# Antibody Fv substitutions against a predicted bacterial lactoylglutathione lyase

Target, a predicted lactoylglutathione lyase: MQLGAFSISLSVKDLKASQSFYEALGFITMGDYSDQGWMMLKNGDTIIGLFKGMFEGNMLTFNPGWDQNAQNLDDFDDVRVIQNHLKKAGIELSEEADPDSKGPAHITLKDPDGNVILIDQHRS

Starting Fv, with heavy (HC) and light (LC) chains each numbered sequentially: VH: QVQLVQSGAEVKKPGASVKVSCKAFGYTSVMAFMHWVRQAPGQGLEWVGWIFFFNGKTNYAQKFQGRVTMTRDTSISTAYMELSRLRSDDTAVYYCARLDFYPVDSEIWGQGTMVTVSS VL: DIQMTQSPSSVSASVGDRVTIACRASESIDSALNWYQQRPGKAPQLLIYAASKLQSGVPSRFSGSGSGTDFTLTINSLQPEDFATYYCQQSEEAPLTFGGGTKLEIK

The two are predicted to dock like this:
Amino acid sequence: MQLGAFSISLSVKDLKASQSFYEALGFITMGDYSDQGWMMLKNGDTIIGLFKGMFEGNMLTFNPGWDQNAQNLDDFDDVRVIQNHLKKAGIELSEEADPDSKGPAHITLKDPDGNVILIDQHRS
Amino acid sequence: QVQLVQSGAEVKKPGASVKVSCKAFGYTSVMAFMHWVRQAPGQGLEWVGWIFFFNGKTNYAQKFQGRVTMTRDTSISTAYMELSRLRSDDTAVYYCARLDFYPVDSEIWGQGTMVTVSS
Amino acid sequence: DIQMTQSPSSVSASVGDRVTIACRASESIDSALNWYQQRPGKAPQLLIYAASKLQSGVPSRFSGSGSGTDFTLTINSLQPEDFATYYCQQSEEAPLTFGGGTKLEIK
């Protein structure tokens, strides 16, 4: 089962302080939307989003059908296929995709410790 | 490619409300902001606010606080802006603009919705 | 609120000319400055973000520079499609204020 591109969305209190911290770890700022309370940082294939006041806790984000450069993969598992697999495994979803829909869709779930996982498909 | 399509032009009387919709077609993300920007005839651009699609969190310009309500329906990729207690100086084209978190450096604008407020 | 002041309010120029447009913020916005183009009757289009980074699909004749409070949009070798109104916008803090615009007209 392929989940696609990965990033982590971190809930932070001070965007600039966190930006400086991750820049010291070798991250570069790829999108600075600090006016809206968020930014994107990258170190090679590692993607981190910093978010202030948007949600509580941290979130793992996957994008089915994309590689780490947002390029379409030749083969991938559609989010509705992933959803069906997870439901058959007895995993409860927080938000579900319409199983009869096609193209972009998302699902959300929590791991056993309450960490949020977003599976967000941007493509057909 | 992503396209934003807004609801049609509206004519309203002072004191009424208007609700403008903005639907995204193509691939979309819930990790996205929908901004609303207006432009009075012959004037510049004025930011109204944004809504974060994932959880519905909003941020409004103070000028509109208490009169504007932004909502969204993720199941149909649609955002809404409702402006109440309309005045003649609310006459403007209202634009939606989408900005995704994911680092595609594309910002997509809707075609605009003319809202005319006249007695 | 951060005020954005654009100058000039209009520019007359010919195809092939080089044009510069200035934008000043009332307080430091680091590099959180966007430039938009708006053709008559159309929605604005993002040209430059983070003061100097070209939006995908924007011709290389457009460039942006500056940081802090003073910013410049430069258009090299004007083309017929470049005659439009240009706006700067700060993205450092809400409300996301725009400059008053610069109308670029054919001479």

All structures and outcomes here are computed, and none has been tested in the laboratory.

## HC F33L + LC S91T

HC F33L + LC S91T is a better predicted binder than the starting design and becomes the reference. HC Leu33 keeps the phenylalanine's contact with target Met54 but gives up Gln36 and Trp38. LC Thr91 hydrogen-bonds to and rests against target Asp35, replacing backbone bonds from LC Ser91 and Glu92. That may offset the lost ring, though neither substitution is tested alone.

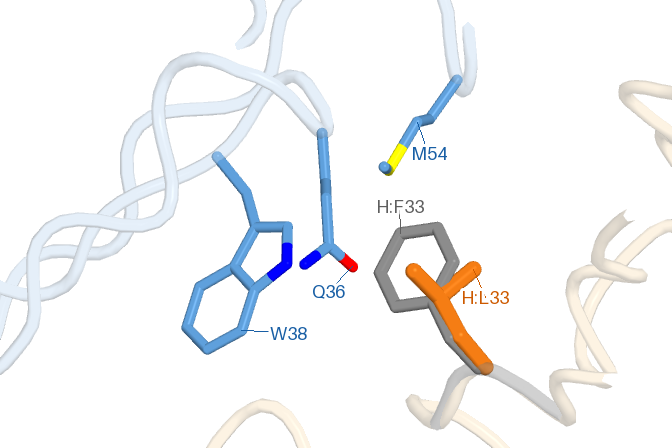
HC F33L with target Gln36, Trp38 and Met54, showing the old side chain in gray, the new in orange and the target in blue. Only one of the repeated predictions is pictured each time, with dashes for its possible hydrogen bonds; the discussion ignores those that don't recur across predictions.

## HC Y27T + F101K + P103I + LC K53Y

HC Y27T + F101K + P103I + LC K53Y gives a far poorer predicted binder. HC Thr27 loses target Trp66 and His122, while HC Ile103 meets His122 instead of Trp66 and Ala70. HC Lys101 leaves target Trp38, Phe51 and Met54 for Tyr33, probably because a charge suits that nonpolar patch badly. LC Tyr53 makes no lasting contact.

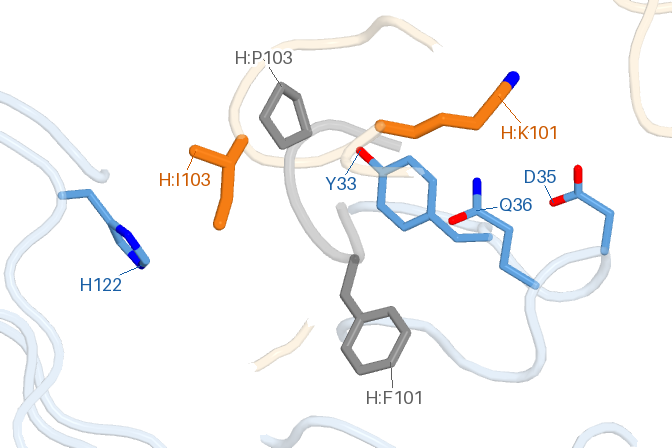
HC F101K + P103I with target Tyr33, Asp35, Gln36 and His122, the old binder superimposed on the new pose.

## HC W50G + K57Q + Y102N + LC E92R

With HC W50G + K57Q + Y102N + LC E92R, the candidate is a far poorer predicted binder and cannot be placed reliably on the target. In the reference, HC Tyr102 lies against target Met40, Ile47, Trp66 and Ala70, and HC Lys57 against Gly53 and Met54. Asparagine probably cannot replace the tyrosine's ring. HC Trp50 and LC Glu92 only graze the target.

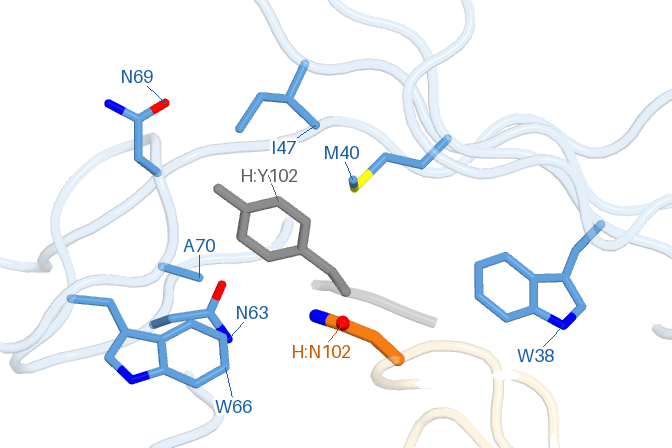
HC Y102N with target Met40, Ile47, Trp66 and Ala70.

## HC M34N + F101I

HC M34N + F101I is a poorer predicted binder than the reference. HC Ile101 retains target Trp38 but loses Phe51 and Met54, suggesting that it lacks the ring's reach. Nearby HC Val104 also loses target Gly31 and Trp38. HC position 34 has no steady target contact either way, so any effect there is likely indirect.

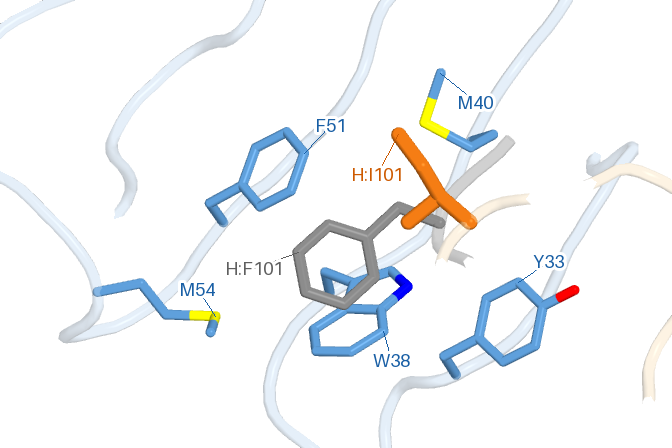
HC F101I with target Trp38, Phe51 and Met54.

## HC T28L + V30N + LC T91Y + E92K

HC T28L + V30N + LC T91Y + E92K yields a much poorer predicted binder, with no dependable pose. HC Val30 normally sits against target His106 and Leu118, where a polar amide may fit badly. A bulky LC Tyr91 could also disrupt the threonine's hydrogen bond to target Asp35. The other positions make only glancing contact in the reference.

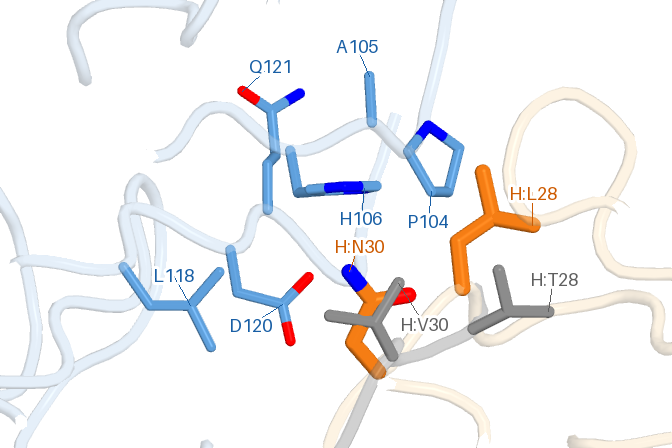
HC T28L + V30N with target Pro104, His106, Leu118 and Asp120.

## HC Y27W + T28Y + L33T + K57N

The candidate carrying HC Y27W + T28Y + L33T + K57N is a poorer predicted binder. HC Trp27 keeps target Trp66 and His122, and HC Tyr28 settles against Pro104. However, HC Thr33 trades target Met54 for a hydrogen bond to Gln36, HC Asn57 scarcely reaches Gly53 and Met54, and HC Phe52 loses Phe55. Thinner coverage of this target loop may be the cost.

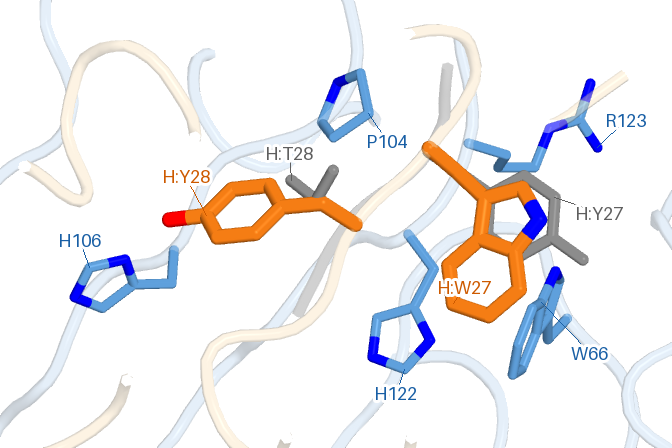
HC Y27W + T28Y with target Trp66, Pro104 and His122.

## HC L33S + F52V + N55L + P103M

HC L33S + F52V + N55L + P103M makes a far poorer predicted binder whose placement is uncertain. In the reference, HC Leu33, Phe52 and Asn55 converge on target Met54, while HC Pro103 meets Trp66 and Ala70. Serine and valine offer less packing surface, and leucine cannot reproduce the asparagine's hydrogen bond to the target backbone.

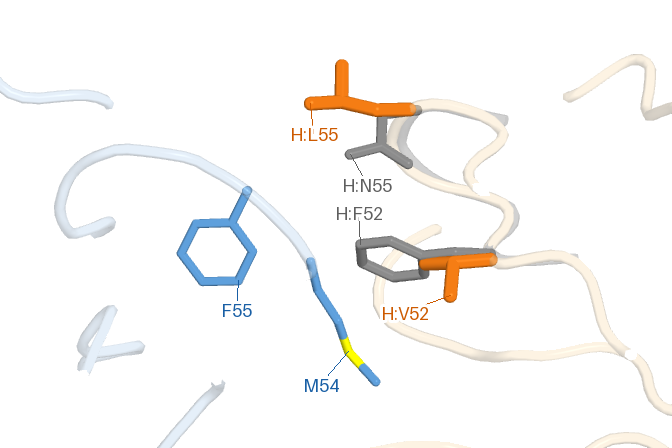
HC F52V + N55L with target Met54 and Phe55, the candidate superimposed on the reference pose.

## HC F54N + LC L96Y

HC F54N + LC L96Y is a poorer predicted binder. HC Asn54 keeps target Met59 but loses Thr108 and Leu118, consistent with that surface preferring a large nonpolar group. LC Tyr96 loses the leucine's faint contact with target Asp35 and Gln36. Elsewhere, HC Arg72 gains a salt bridge to target Glu95, but HC His35 loses its bond to Gln36.

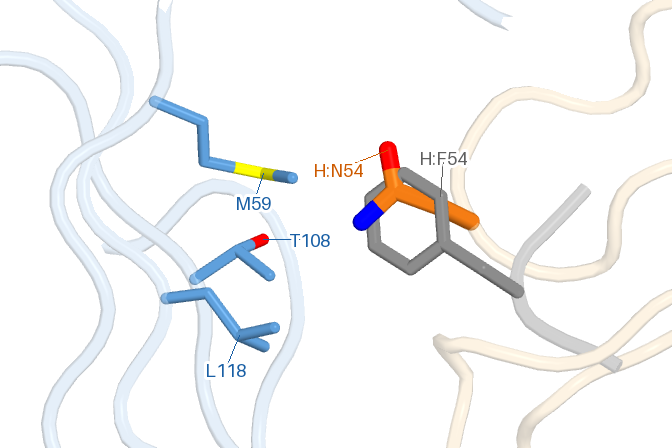
HC F54N with target Met59, Thr108 and Leu118.

## HC T28S + L33F + Y102F + LC A32R

HC T28S + L33F + Y102F + LC A32R produces a better predicted binder, and all these substitutions enter the reference. HC Ser28 turns a glancing contact into packing on target Pro104 and a backbone bond with His122. Restored HC Phe33 regains target Gln36 and Trp38. HC Phe102 keeps the tyrosine's nonpolar partners and touches target Gln68 without the former hydrogen bond.

Where alanine hardly reached the target, LC Arg32 forms a salt bridge with target Asp32 and a hydrogen bond to Ser34, despite the nearby positive charge of Lys16. The credit cannot be divided among these changes.

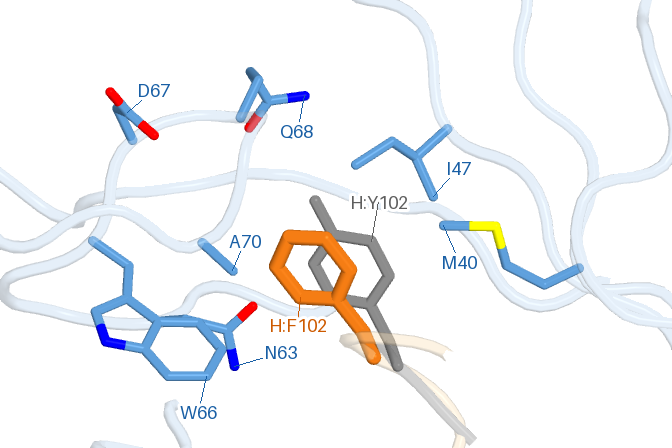
HC Y102F with target Met40, Ile47, Trp66, Gln68 and Ala70.

## HC F102Y + LC T91A

Against the new reference, HC F102Y + LC T91A is a far poorer predicted binder. HC Tyr102 loses target Gln68 and Ala70, and HC Phe101 loses Ile47. LC Ala91 rests on target Asp35, which the threonine now only brushes. Since earlier references accommodate HC Tyr102, these shifts do not fully explain so large a drop.

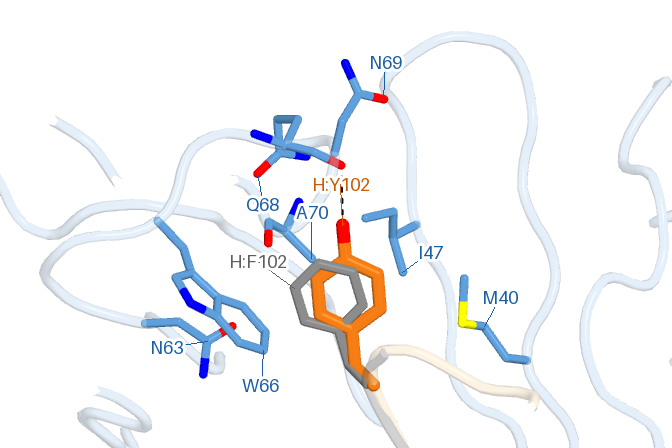
HC F102Y with target Ile47, Trp66, Gln68 and Ala70.

## HC M31I + D100L + F101L + F102N

HC M31I + D100L + F101L + F102N results in a much poorer predicted binder with no reliable pose. It removes the CDR-H3 rings that cover target Trp38, Met40, Ile47, Phe51 and Trp66, a plausible cause. Replacing HC Met31, which meets target Phe51, Met59 and Leu118, may also matter. HC Asp100 has only marginal contact to lose.

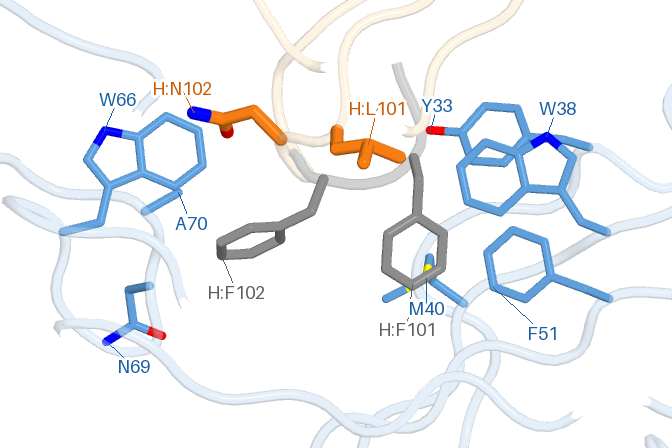
HC F101L + F102N with target Trp38, Met40, Phe51 and Trp66.

## HC N55R + F102R

With HC N55R + F102R, the Fv is a far poorer predicted binder. HC Arg55 exchanges a hydrogen bond to the backbone of target Met54 for a salt bridge with Glu95. HC Arg102 keeps target Trp66 and Ala70 but leaves Met40, Ile47 and Gln68, and HC Phe101 loses Ile47 and Gly49. Charge again appears ill-suited to this hydrophobic surface.

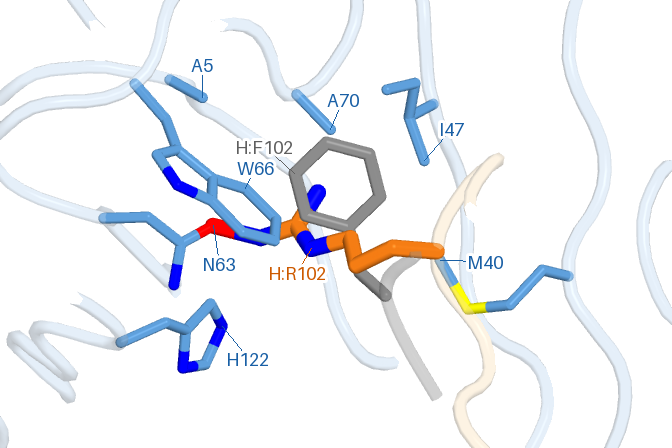
HC F102R with target Met40, Ile47, Trp66 and Ala70.

## HC V30I + F101Y

HC V30I + F101Y is a far poorer predicted binder. HC Ile30 keeps all the valine's contacts, and HC Tyr101 loses only target Ile47, so the contacts explain little. Burying a hydroxyl or crowding in an extra methyl group could be responsible.

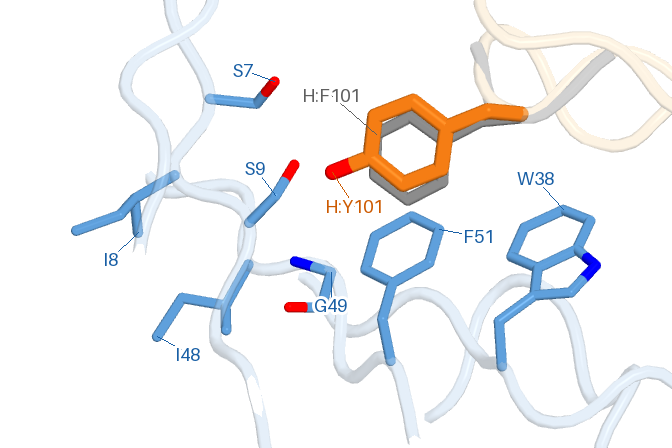
HC F101Y with target Ser7, Ser9, Trp38, Gly49 and Phe51.

## HC F101Y + LC R32A

HC F101Y + LC R32A gives a much poorer predicted binder, without a trustworthy pose. LC Ala32 cannot make the arginine's bonds to target Asp32 and Ser34. HC Tyr101 is shared with the previous candidate, which casts suspicion on its hydroxyl without isolating it.

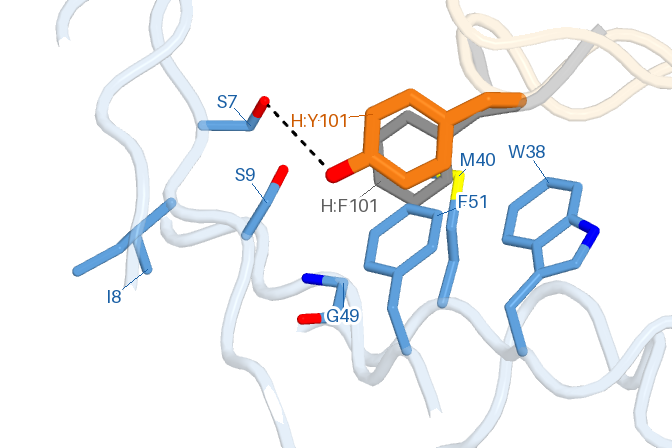
HC F101Y with target Trp38, Met40, Gly49 and Phe51.

## HC S28I + W50N + F102V + LC E92Y

The combination HC S28I + W50N + F102V + LC E92Y is a far poorer predicted binder, and its pose is unresolved. Smaller side chains probably cannot replace HC Trp50 against target Gln36 and Met54, or HC Phe102 against Ile47 and Trp66. HC Ile28 might disturb the backbone bond with target His122. LC Glu92 is peripheral in the reference.

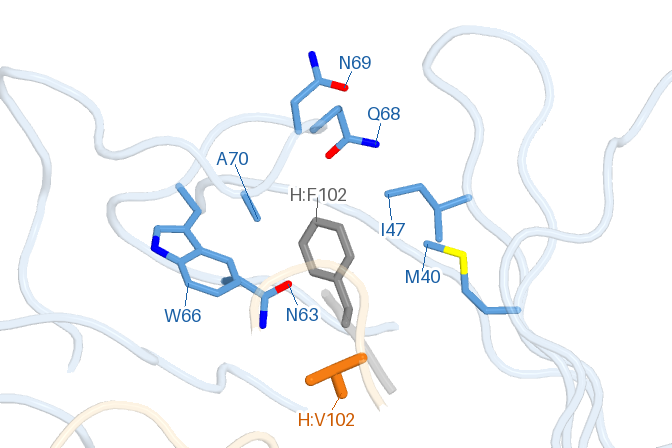
HC F102V with target Met40, Ile47 and Trp66, the candidate superimposed on the reference pose.

## HC M31W + F101L + LC R32Q + E92R

HC M31W + F101L + LC R32Q + E92R makes a far poorer predicted binder. HC Trp31 keeps the methionine's partners, but HC Leu101 loses target Met40, Ile47 and Gly49. LC Gln32 gives up the bonds to target Asp32 and Ser34, and LC Arg92 brings positive charge near target Lys16. Lost packing and less favorable electrostatics may both contribute.

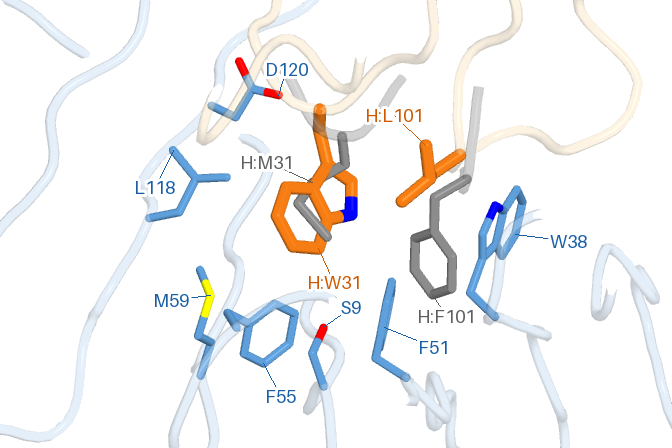
HC M31W + F101L with target Trp38, Phe51, Met59 and Leu118.

## HC V104I + LC E92Y

HC V104I + LC E92Y is a better predicted binder and becomes the reference. HC Ile104 keeps the valine's contacts with target Met30 and Met40 and adds Gly31, Tyr33 and Trp38, although HC Phe102 loses Met40. LC Tyr92, like the glutamate, only skims target Asp35. Fuller nonpolar packing is the likelier explanation, but it is not tested separately.

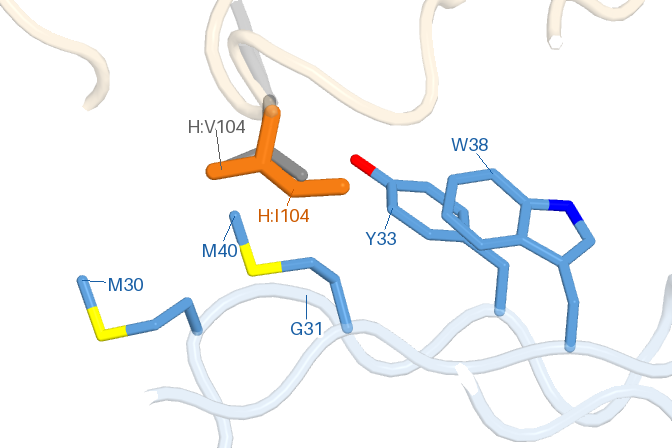
HC V104I with target Met30, Gly31, Tyr33, Trp38 and Met40.

## HC T28S + Y102F + V104I + LC A32R + S91T + E92Y

The best design overall carries these substitutions. It is a far better predicted binder than the start, with moderate confidence in the modelled interface.

Its sequence: VH: QVQLVQSGAEVKKPGASVKVSCKAFGYSSVMAFMHWVRQAPGQGLEWVGWIFFFNGKTNYAQKFQGRVTMTRDTSISTAYMELSRLRSDDTAVYYCARLDFFPIDSEIWGQGTMVTVSS VL: DIQMTQSPSSVSASVGDRVTIACRASESIDSRLNWYQQRPGKAPQLLIYAASKLQSGVPSRFSGSGSGTDFTLTINSLQPEDFATYYCQQTYEAPLTFGGGTKLEIK

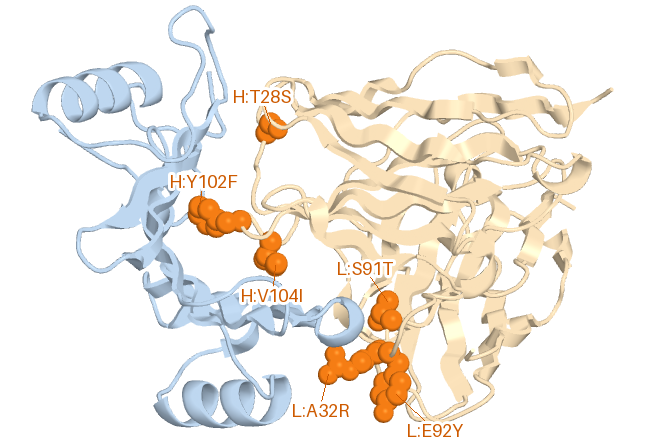
The final complex, with the target in pale blue, the binder in pale orange and side chains that differ from the start as orange spheres.

The predictions favor a hydrophobic CDR-H3: HC Phe101 against target Trp38, Met40 and Phe51, HC Phe102 against Ile47 and Trp66, and HC Ile104 against Met30 and Tyr33. In CDR-H1 they favor nonpolar HC Val30 and Met31 over target Leu118, with aromatic HC Tyr27 and small, polar Ser28 and Ser29 beside target His122. Around target Met54, they favor keeping the rings of HC Phe33, Trp50 and Phe52 and the hydrogen bond from HC Asn55, with HC Phe54 covering target Met59. Positive charge appears useful at LC Arg32, opposite target Asp32.

The predictions disfavor charged or smaller side chains at HC 101 and 102, tyrosine at HC 101, and positive charge at LC 92. Because every candidate combines substitutions, each of these preferences remains an inference.